Changing an antibody's side chains against a DUF1844 protein

The target is a DUF1844 domain-containing protein from an Acidobacteriota bacterium.

Target sequence: MSHPTWHELYNAALIEFDLAKLPERVEATCQAIHQHRVQKGHTLSAEERKELDDALRVLFTLMQRAA

Starting antibody Fv, numbered sequentially along each chain: VH: EVQLLESGPELVRLGASVKVSCKASGYTFTSYAIYWVKQSHGKSLEWIGYIYPDDGYTSYNQKFKGKATLTVDKSSSTAFMHLNSLTSEDSAVYYCARIDYFSGGKYTNAYWGQGTSVTVSS VL: DIVMTQAAPSVPVTPGESVSISCRSSKSFEDIDALLFFYWFLQRPGQSPQLLIYRASKRASGVPDRFSGSGSGTAFTLRISKVEAEDVGVYYCMQSLQGPITFGGGTKLDVK

Predicted structure:
């Protein structure tokens, strides 16, 4: 029905212990983060920007776990 | 408000099966995994597995593969755990839970069902 | 599997005292981002577990500031200052750094 937010997709990635499935969840989250940045543009607050940057860093760490 | 309501206590015979339900409300059911946790008397909590309702994907603790099967019914926002071939070691309280690892600056919390007591008798 | 060890199965305490509960992980939480995967839960008698601490040190909604968490690497501590009678229960650490999710054995806070 409604599309998941980047927060919801991020939570799904954080729980994904199947290393074969994890890249799919990480990709979905990265795409949602990108779309969120595009939608907000320069109205993105410093706090929101930090949240998004932190999430991307954690997603990178998760992908290292899969390597 | 997020709530998880489990089915009532079960008294079952050795070798039988039981199905515990967990009805979710107050949030978008498909967007969050449902965890299942076992607590035997006098013992710690053991993770059984989770199910992600959006795609039905399941992940199990290897200890519970073959014992537990997790399913969902999206139309009723209900998760189910099926336990087969019950033994006395399966007597425990079983919880469903939603555990958030991140909540985007608002706050993180966890939401637990009230627990379902399963007692296996001979 | 990551083993979470709470060496003390119970800790007696008198209301108004402070107490620390320890948890040790068999695998190091190597950096600050790994701390995202460390939690403390409280289970009061007859109740379901409730979240106390997430990200090793952040209090969940509604948790009084007398509860604090700290630690890194393999060693984590939950501190409760000025213990109250309502703090009775079993405290569990939990990791989700690596599957399967595992809990510590629990530490019962025996409030006199």
């Amino acid at each position: 029905m409604s599309h998941p937010t980047w927060h919801e997709l991020y939570n799904a990635a954080l729980i994904e212990f199947d290393l074969a499935k994890l890249p799919e969840r990480v990709e979905a989250t990265c795409q949602a983060i990108h779309q969120h940045r595009v939608q907000k543009g320069h109205t993105l607050s410093a706090e929101e920007r930090k949240e998004l940057d932190d999430a991307l860093r954690v997603l990178f760490t998760l992908m290292q776990r899969a390597a | 408000e997020v709530q998880l309501l489990e089915s009532g206590p079960e008294l079952v015979r050795l070798g039988a099966s039981v199905k515990v339900s967990c009805k979710a409300s107050g949030y978008t059911f498909t967007s969050y995994a449902i965890y299942w946790v076992k607590q035997s008397h006098g013992k710690s909590l053991e993770w059984i597995g989770y199910i992600y309702p959006d795609d039905g994907y399941t992940s199990y603790n290897q200890k519970f593969k073959g014992k537990a099967t997790l399913t969902v019914d999206k139309s009723s926002s209900t998760a189910f755990m099926h336990l087969n071939s019950l033994t006395s070691e399966d007597s425990a309280v079983y919880y469903c839970a939603r555990i958030d690892y991140f909540s985007g600056g608002k706050y993180t919390n966890a939401y637990w069902g009230q627990g379902t007591s399963v007692t296996v008798s001979s | 599997d990551i083993v979470m060890t709470q060496a003390a199965p119970s800790v007696p305490v008198t209301p108004g005292e402070s107490v620390s509960i320890s948890c040790r992980s068999s695998k190091s939480f190597e950096d600050i981002d790994a701390l995202l995967f460390f939690y403390w839960f409280l289970q009061r008698p007859g109740q379901s577990p409730q979240l106390l601490i997430y990200r090793a040190s952040k209090r969940a909604s509604g948790v009084p500031d007398r509860f604090s968490g700290s630690g890194s690497g393999t060693a984590f501590t939950l501190r409760i200052s000025k213990v109250e009678a309502e703090d009775v229960g079993v405290y569990y650490c939990m990791q989700s750094l690596q599957g399967p999710i595992t809990f510590g054995g629990g530490t019962k806070l025996d409030v006199k």

All structures and binding outcomes here are predictions, not measurements.

The first candidate, light-chain D33E, is predicted to leave binding about the same. In CDR-L1, the aspartate forms a salt bridge with target R57 and rests against target V58. The longer glutamate gives up both and meets target T61 instead, which may offset the loss. The starting design stays.

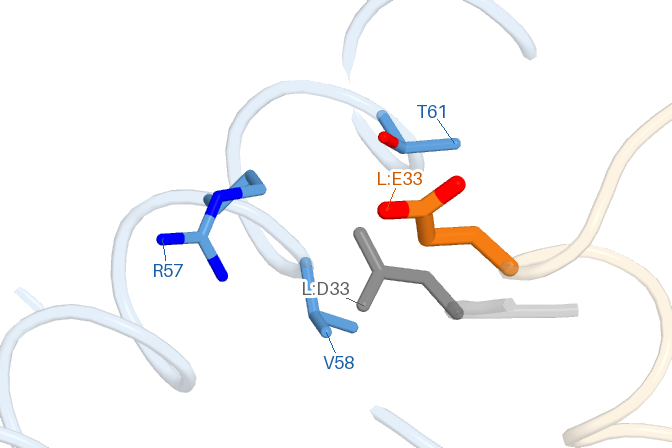
Light-chain D33E near target R57, V58 and T61, with the old side chain gray, the new one orange and target residues blue. These views use one predicted model apiece and draw its polar contacts as dashes; the text follows the consensus of the predictions, so the two can differ.

Light-chain A34L is predicted to improve binding greatly. The small CDR-L1 alanine has no lasting contact with the target, whereas leucine reaches target T61 and R65, a helical turn apart. It probably helps by covering the nonpolar parts of those side chains. This becomes the best design so far.

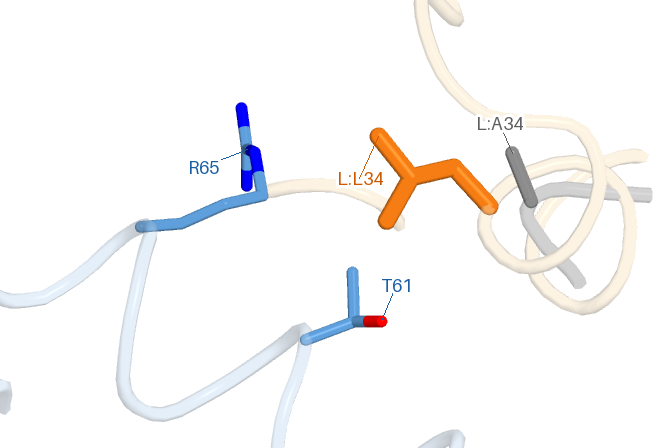
Light-chain A34L beside target T61 and R65.

Heavy-chain S31T + light-chain L36S is predicted to impair binding severely. Beforehand, heavy-chain S31 hydrogen-bonds to target E8, and light-chain L36 lies against target L14. A small polar serine may leave that hydrophobic spot uncovered, but the candidate cannot be placed reliably on the target, and neither change can be blamed alone.

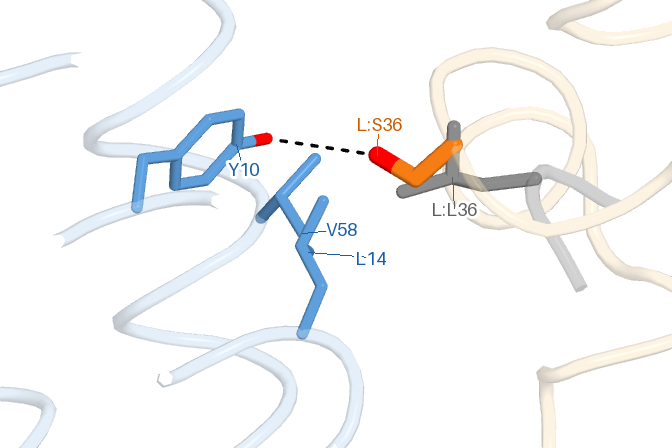
Light-chain L36S with target Y10, L14 and V58.

Heavy-chain F102Y + light-chain Q98E is predicted to improve binding. In CDR-L3, a glutamine that only grazes target F17 and R65 becomes a glutamate that pairs with the positive charge of R65. In CDR-H3, phenylalanine contacts target W6, H7, Y10, N11 and E51, while tyrosine keeps only H7 in this model. The salt bridge is a plausible source of the gain, though it is not tested separately. Both changes are carried forward.

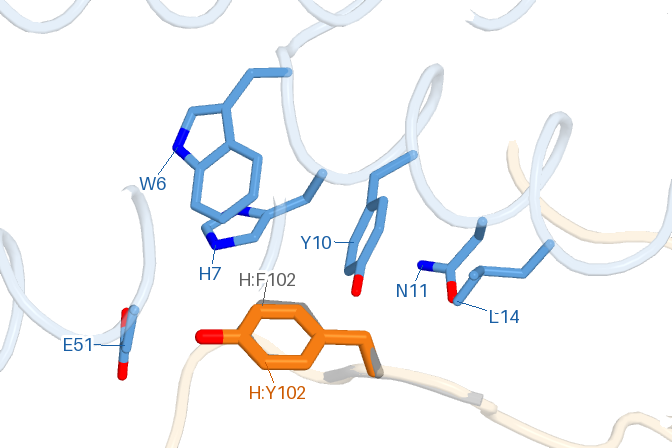
Heavy-chain F102Y among target W6, H7, Y10, N11, L14 and E51.

With light-chain L36Y + S96D + L97P, binding is predicted to be greatly impaired. Light-chain L36 ordinarily touches target L14 and V58, light-chain S96 borders target L14 and F17, and light-chain L97 leans on target R65. No dependable complex emerges, so crowding, a charge beside hydrophobic residues and a proline-distorted loop are only possibilities.

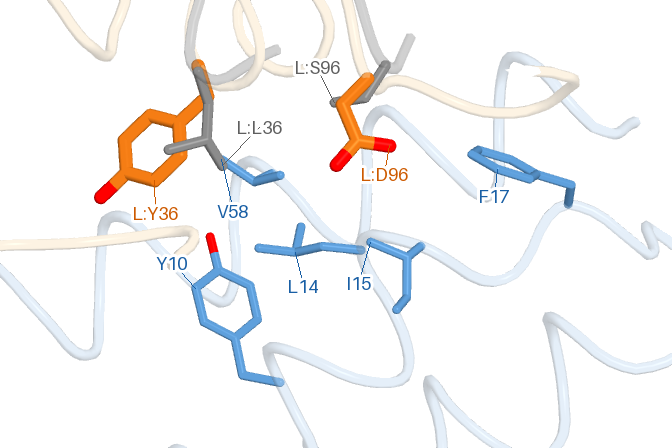
Light-chain L36Y + S96D laid onto the earlier design's pose, with target Y10, L14, I15, F17 and V58.

Heavy-chain G104N + light-chain L36I is predicted to impair binding sharply. The CDR-H3 glycine skims target H7 and E51, and the leucine fits against target L14 and V58. The loops may need glycine's flexibility or leucine's particular shape, but the new arrangement is too uncertain to tell.

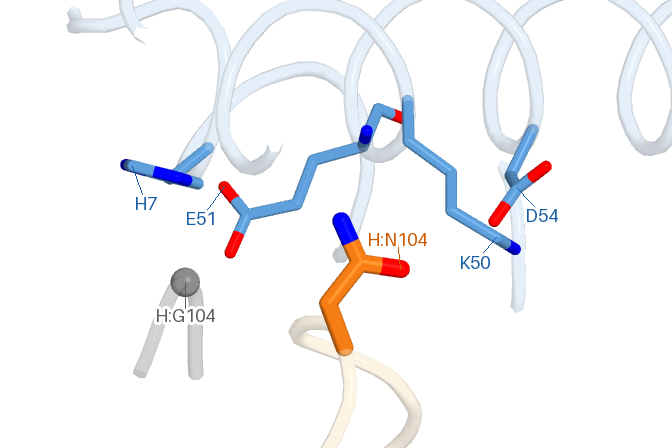
Heavy-chain G104N laid onto the earlier design's pose, near target H7, K50, E51 and D54.

Light-chain L34I is predicted to impair binding greatly. Leucine sits firmly against target T61 and R65, while isoleucine hardly reaches them. Elsewhere, heavy-chain Y52 loses contact with target A12 and I15. Isoleucine has the same atoms as leucine but branches nearer the backbone, suggesting that shape matters here beyond hydrophobicity. Leucine stays.

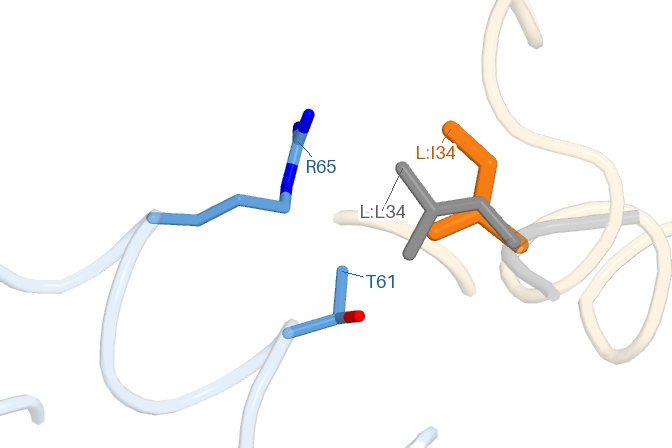
Light-chain L34I beside target T61 and R65.

Heavy-chain Y57F + light-chain E30M + L36F is predicted to impair binding severely. It removes the CDR-H2 hydroxyl that can hydrogen-bond to target E16, removes the CDR-L1 charge paired with target R65, and enlarges the side chain beside target L14 and V58. Any of these could be costly, and there is no trustworthy model of the complex to separate them.

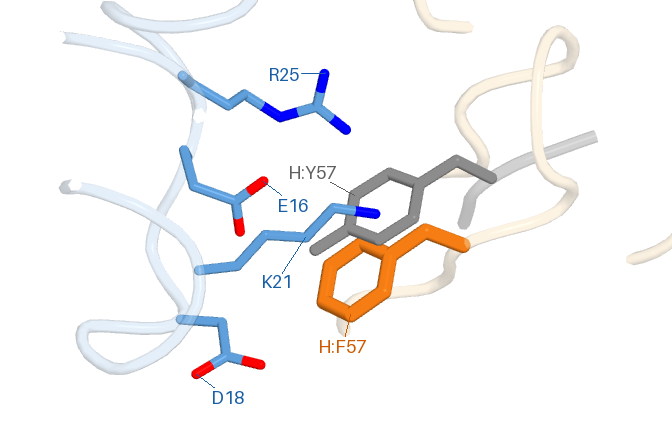
Heavy-chain Y57F with target E16, D18, K21 and R25.

For light-chain E30D + S96D, the prediction is greatly impaired binding. The shorter light-chain D30 loses the salt bridge to target R65. Light-chain D96, replacing a serine near target L14 and F17, hydrogen-bonds to target H34 because the antibody now sits differently. That new bond probably reflects displacement from the original site.

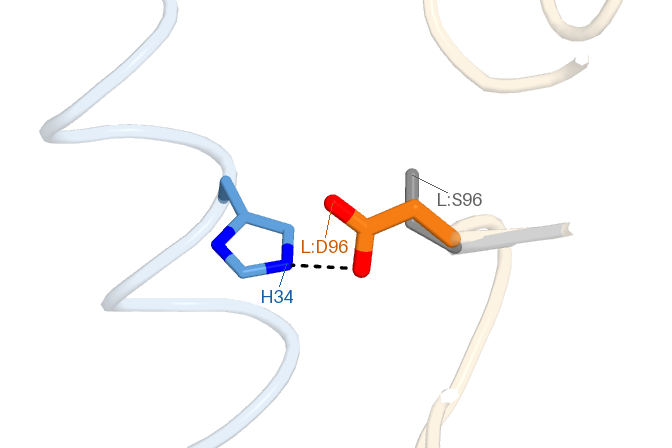
Light-chain S96D near target H34, with the old binder laid onto the new pose.

Light-chain D33T is predicted to impair binding greatly. Threonine still touches target R57 and V58 but cannot form the salt bridge. Since glutamate also loses that bridge at no evident cost, the bridge alone does not explain the result. A negative charge in this area may matter more than one exact pairing.

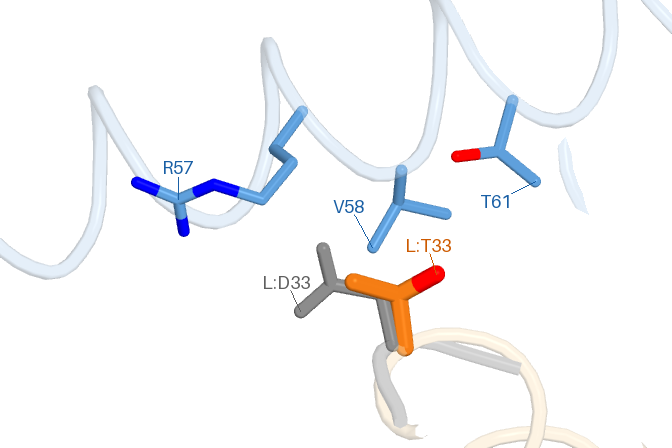
Light-chain D33T near target R57, V58 and T61.

Heavy-chain Y57H + light-chain F37P is predicted to impair binding severely. The tyrosine engages target E16 and K21, and the phenylalanine covers target L14, V58 and L62. Proline would probably cover less of this hydrophobic patch and could distort CDR-L1, although the candidate has no reliable placement to confirm this.

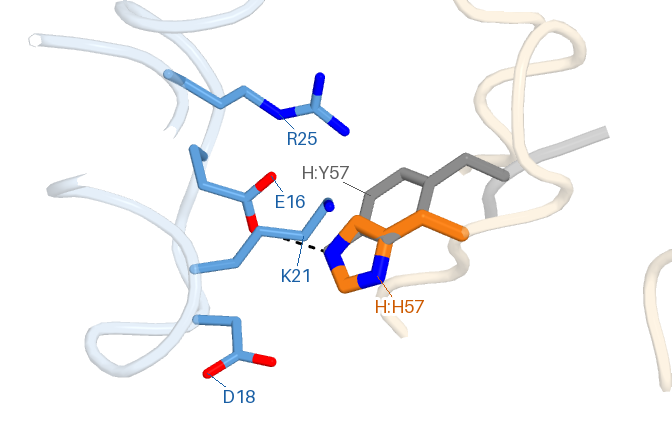
Heavy-chain Y57H with target E16, D18, K21 and R25.

Heavy-chain Y35M + S103T is predicted to improve binding. In CDR-H1, methionine gives up the tyrosine's contact with target I15. In CDR-H3, threonine just brushes target H7, where serine has no stable partner. Heavy-chain Y52 also loses interactions with target A12 and I15. The contacts do not explain the gain, but this is now the best design so far.

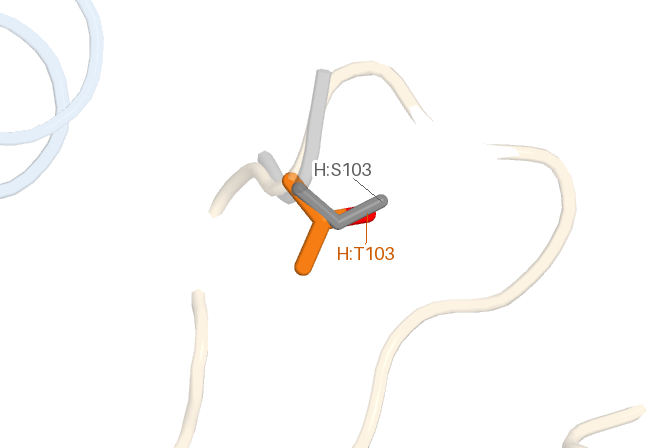
Heavy-chain S103T, with no target residue close enough to draw.

Heavy-chain Y57R + Y102N leaves predicted binding essentially unchanged. Arginine forms a salt bridge with target E16 but approaches the positive target K21 and R25, so attraction and repulsion may cancel. In the best design so far, heavy-chain Y102 is now modelled against target W6, H7, Y10 and E51, hydrogen-bonding to E51 and, through its backbone, to target N11. Asparagine offers only a hydrogen bond to target H7. Neither change is kept.

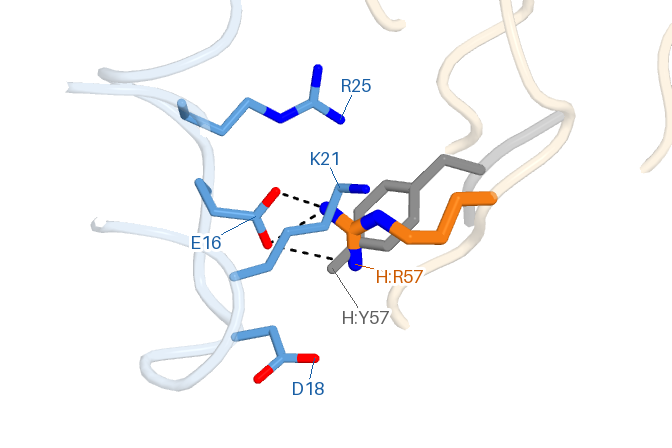
Heavy-chain Y57R with target E16, D18, K21 and R25.

Heavy-chain Y101K + light-chain F37L is predicted to impair binding greatly. Lysine preserves the tyrosine's backbone hydrogen bond to target N11 and its contacts with target L14 and I15, while the smaller leucine scarcely reaches target L14 and L62. Thinner hydrophobic cover may be responsible, as may the new charge beside a nonpolar surface.

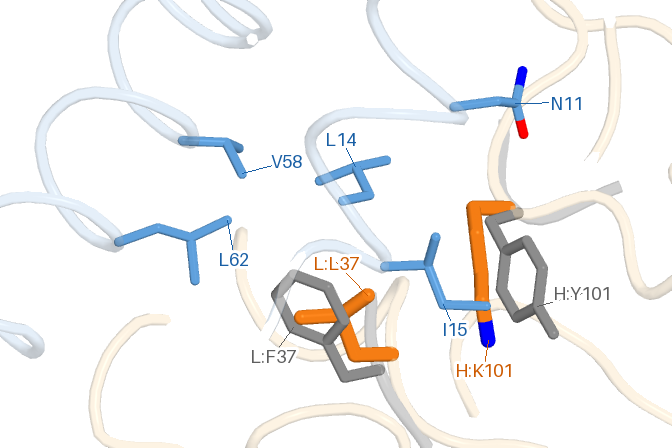
Heavy-chain Y101K + light-chain F37L with target N11, L14, I15, V58 and L62.

Heavy-chain Y102R is predicted to make little difference to binding. Arginine touches and hydrogen-bonds to target H7 but loses the tyrosine's other partners. Meanwhile heavy-chain Y32 gains contacts with target H7 and E8, which may compensate. Tyrosine stays, though its ring appears dispensable.

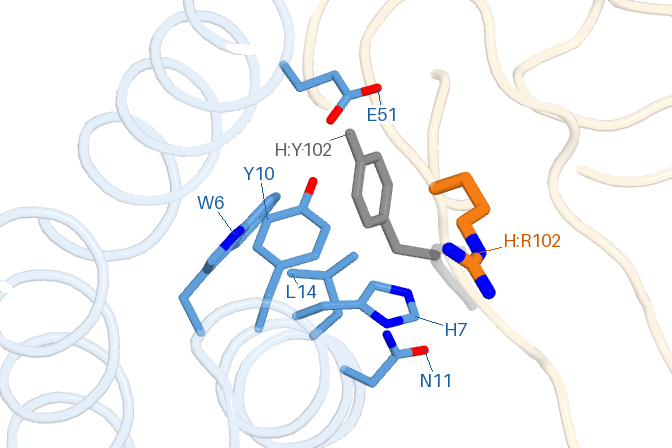
Heavy-chain Y102R among target W6, H7, Y10, N11, L14 and E51.

Heavy-chain M35Y + Y52L + Y101S is predicted to improve binding. The restored tyrosine only grazes target I15, and the CDR-H2 leucine trades firm contact with target A12 for glancing contact with target A12, I15 and R25. The CDR-H3 serine still touches target L14 but loses target I15 and the backbone hydrogen bond to target N11. These sparser contacts do not account for the improvement. All three changes are kept.

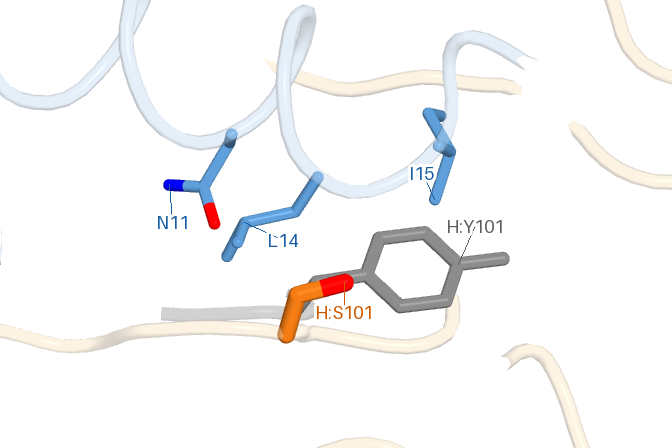
Heavy-chain Y101S near target N11, L14 and I15.

Heavy-chain Y35H + Y102S + light-chain D33Y is predicted to impair binding severely. The antibody shifts on the target: histidine finds no steady partner, serine leaves the patch around target H7 to skim target E27, and light-chain Y33 lies against target L56, R57 and F60 without a salt bridge. Losing the negative charge may contribute, as with light-chain D33T, but its share is unknown.

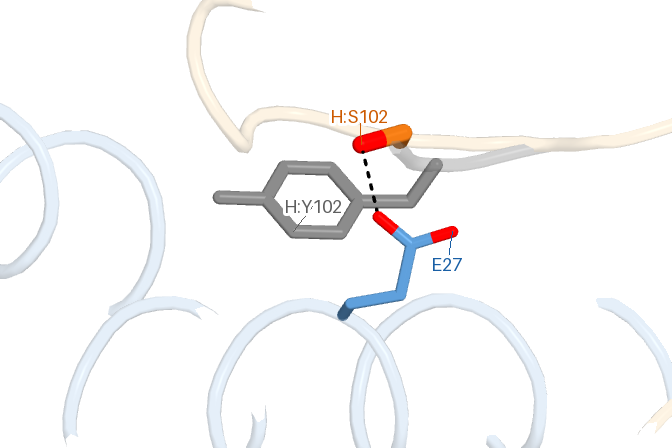
Heavy-chain Y102S near target E27, with the old binder laid onto the new pose.

The best design overall carries heavy-chain Y52L + Y101S + F102Y + S103T and light-chain A34L + Q98E, with heavy-chain Y35 restored. It is predicted to bind far better than the start, and its interface is modelled with confidence.

Final sequence: VH: EVQLLESGPELVRLGASVKVSCKASGYTFTSYAIYWVKQSHGKSLEWIGYILPDDGYTSYNQKFKGKATLTVDKSSSTAFMHLNSLTSEDSAVYYCARIDSYTGGKYTNAYWGQGTSVTVSS VL: DIVMTQAAPSVPVTPGESVSISCRSSKSFEDIDLLLFFYWFLQRPGQSPQLLIYRASKRASGVPDRFSGSGSGTAFTLRISKVEAEDVGVYYCMQSLEGPITFGGGTKLDVK

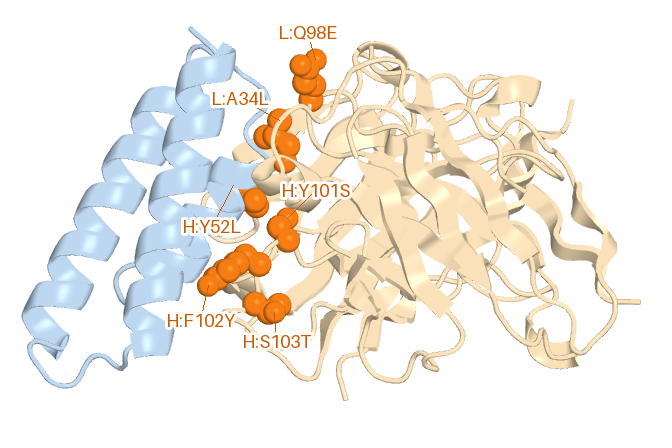
The whole final complex, with the target pale blue, the binder pale orange and side chains that differ from the start as orange spheres.

Against this target, the predictions favor well-fitted hydrophobic side chains flanked by acidic ones. The clearest preference is leucine at light-chain 34, against target T61 and R65, over either alanine or isoleucine. Light-chain L36 and F37 cover target L14, and every candidate altering either fares much worse, though always with other changes present. Light-chain 33 favors an acid near target R57, while light-chain E30 and E98 pair with target R65.

On the heavy chain, the favored design keeps aromatic W47 and Y50 against target F17, Y57 bonded to target E16, and polar S31 bonded to target E8. Heavy-chain Y102 covers the patch around target H7, yet arginine is tolerated there, and a small serine can serve at heavy-chain 101. The predictions argue against reshaping light-chain L34 or removing the charge at light-chain 33 and, less certainly, against prolines in the contacting light-chain loops or an aspartate at light-chain 96 beside hydrophobic target L14 and F17.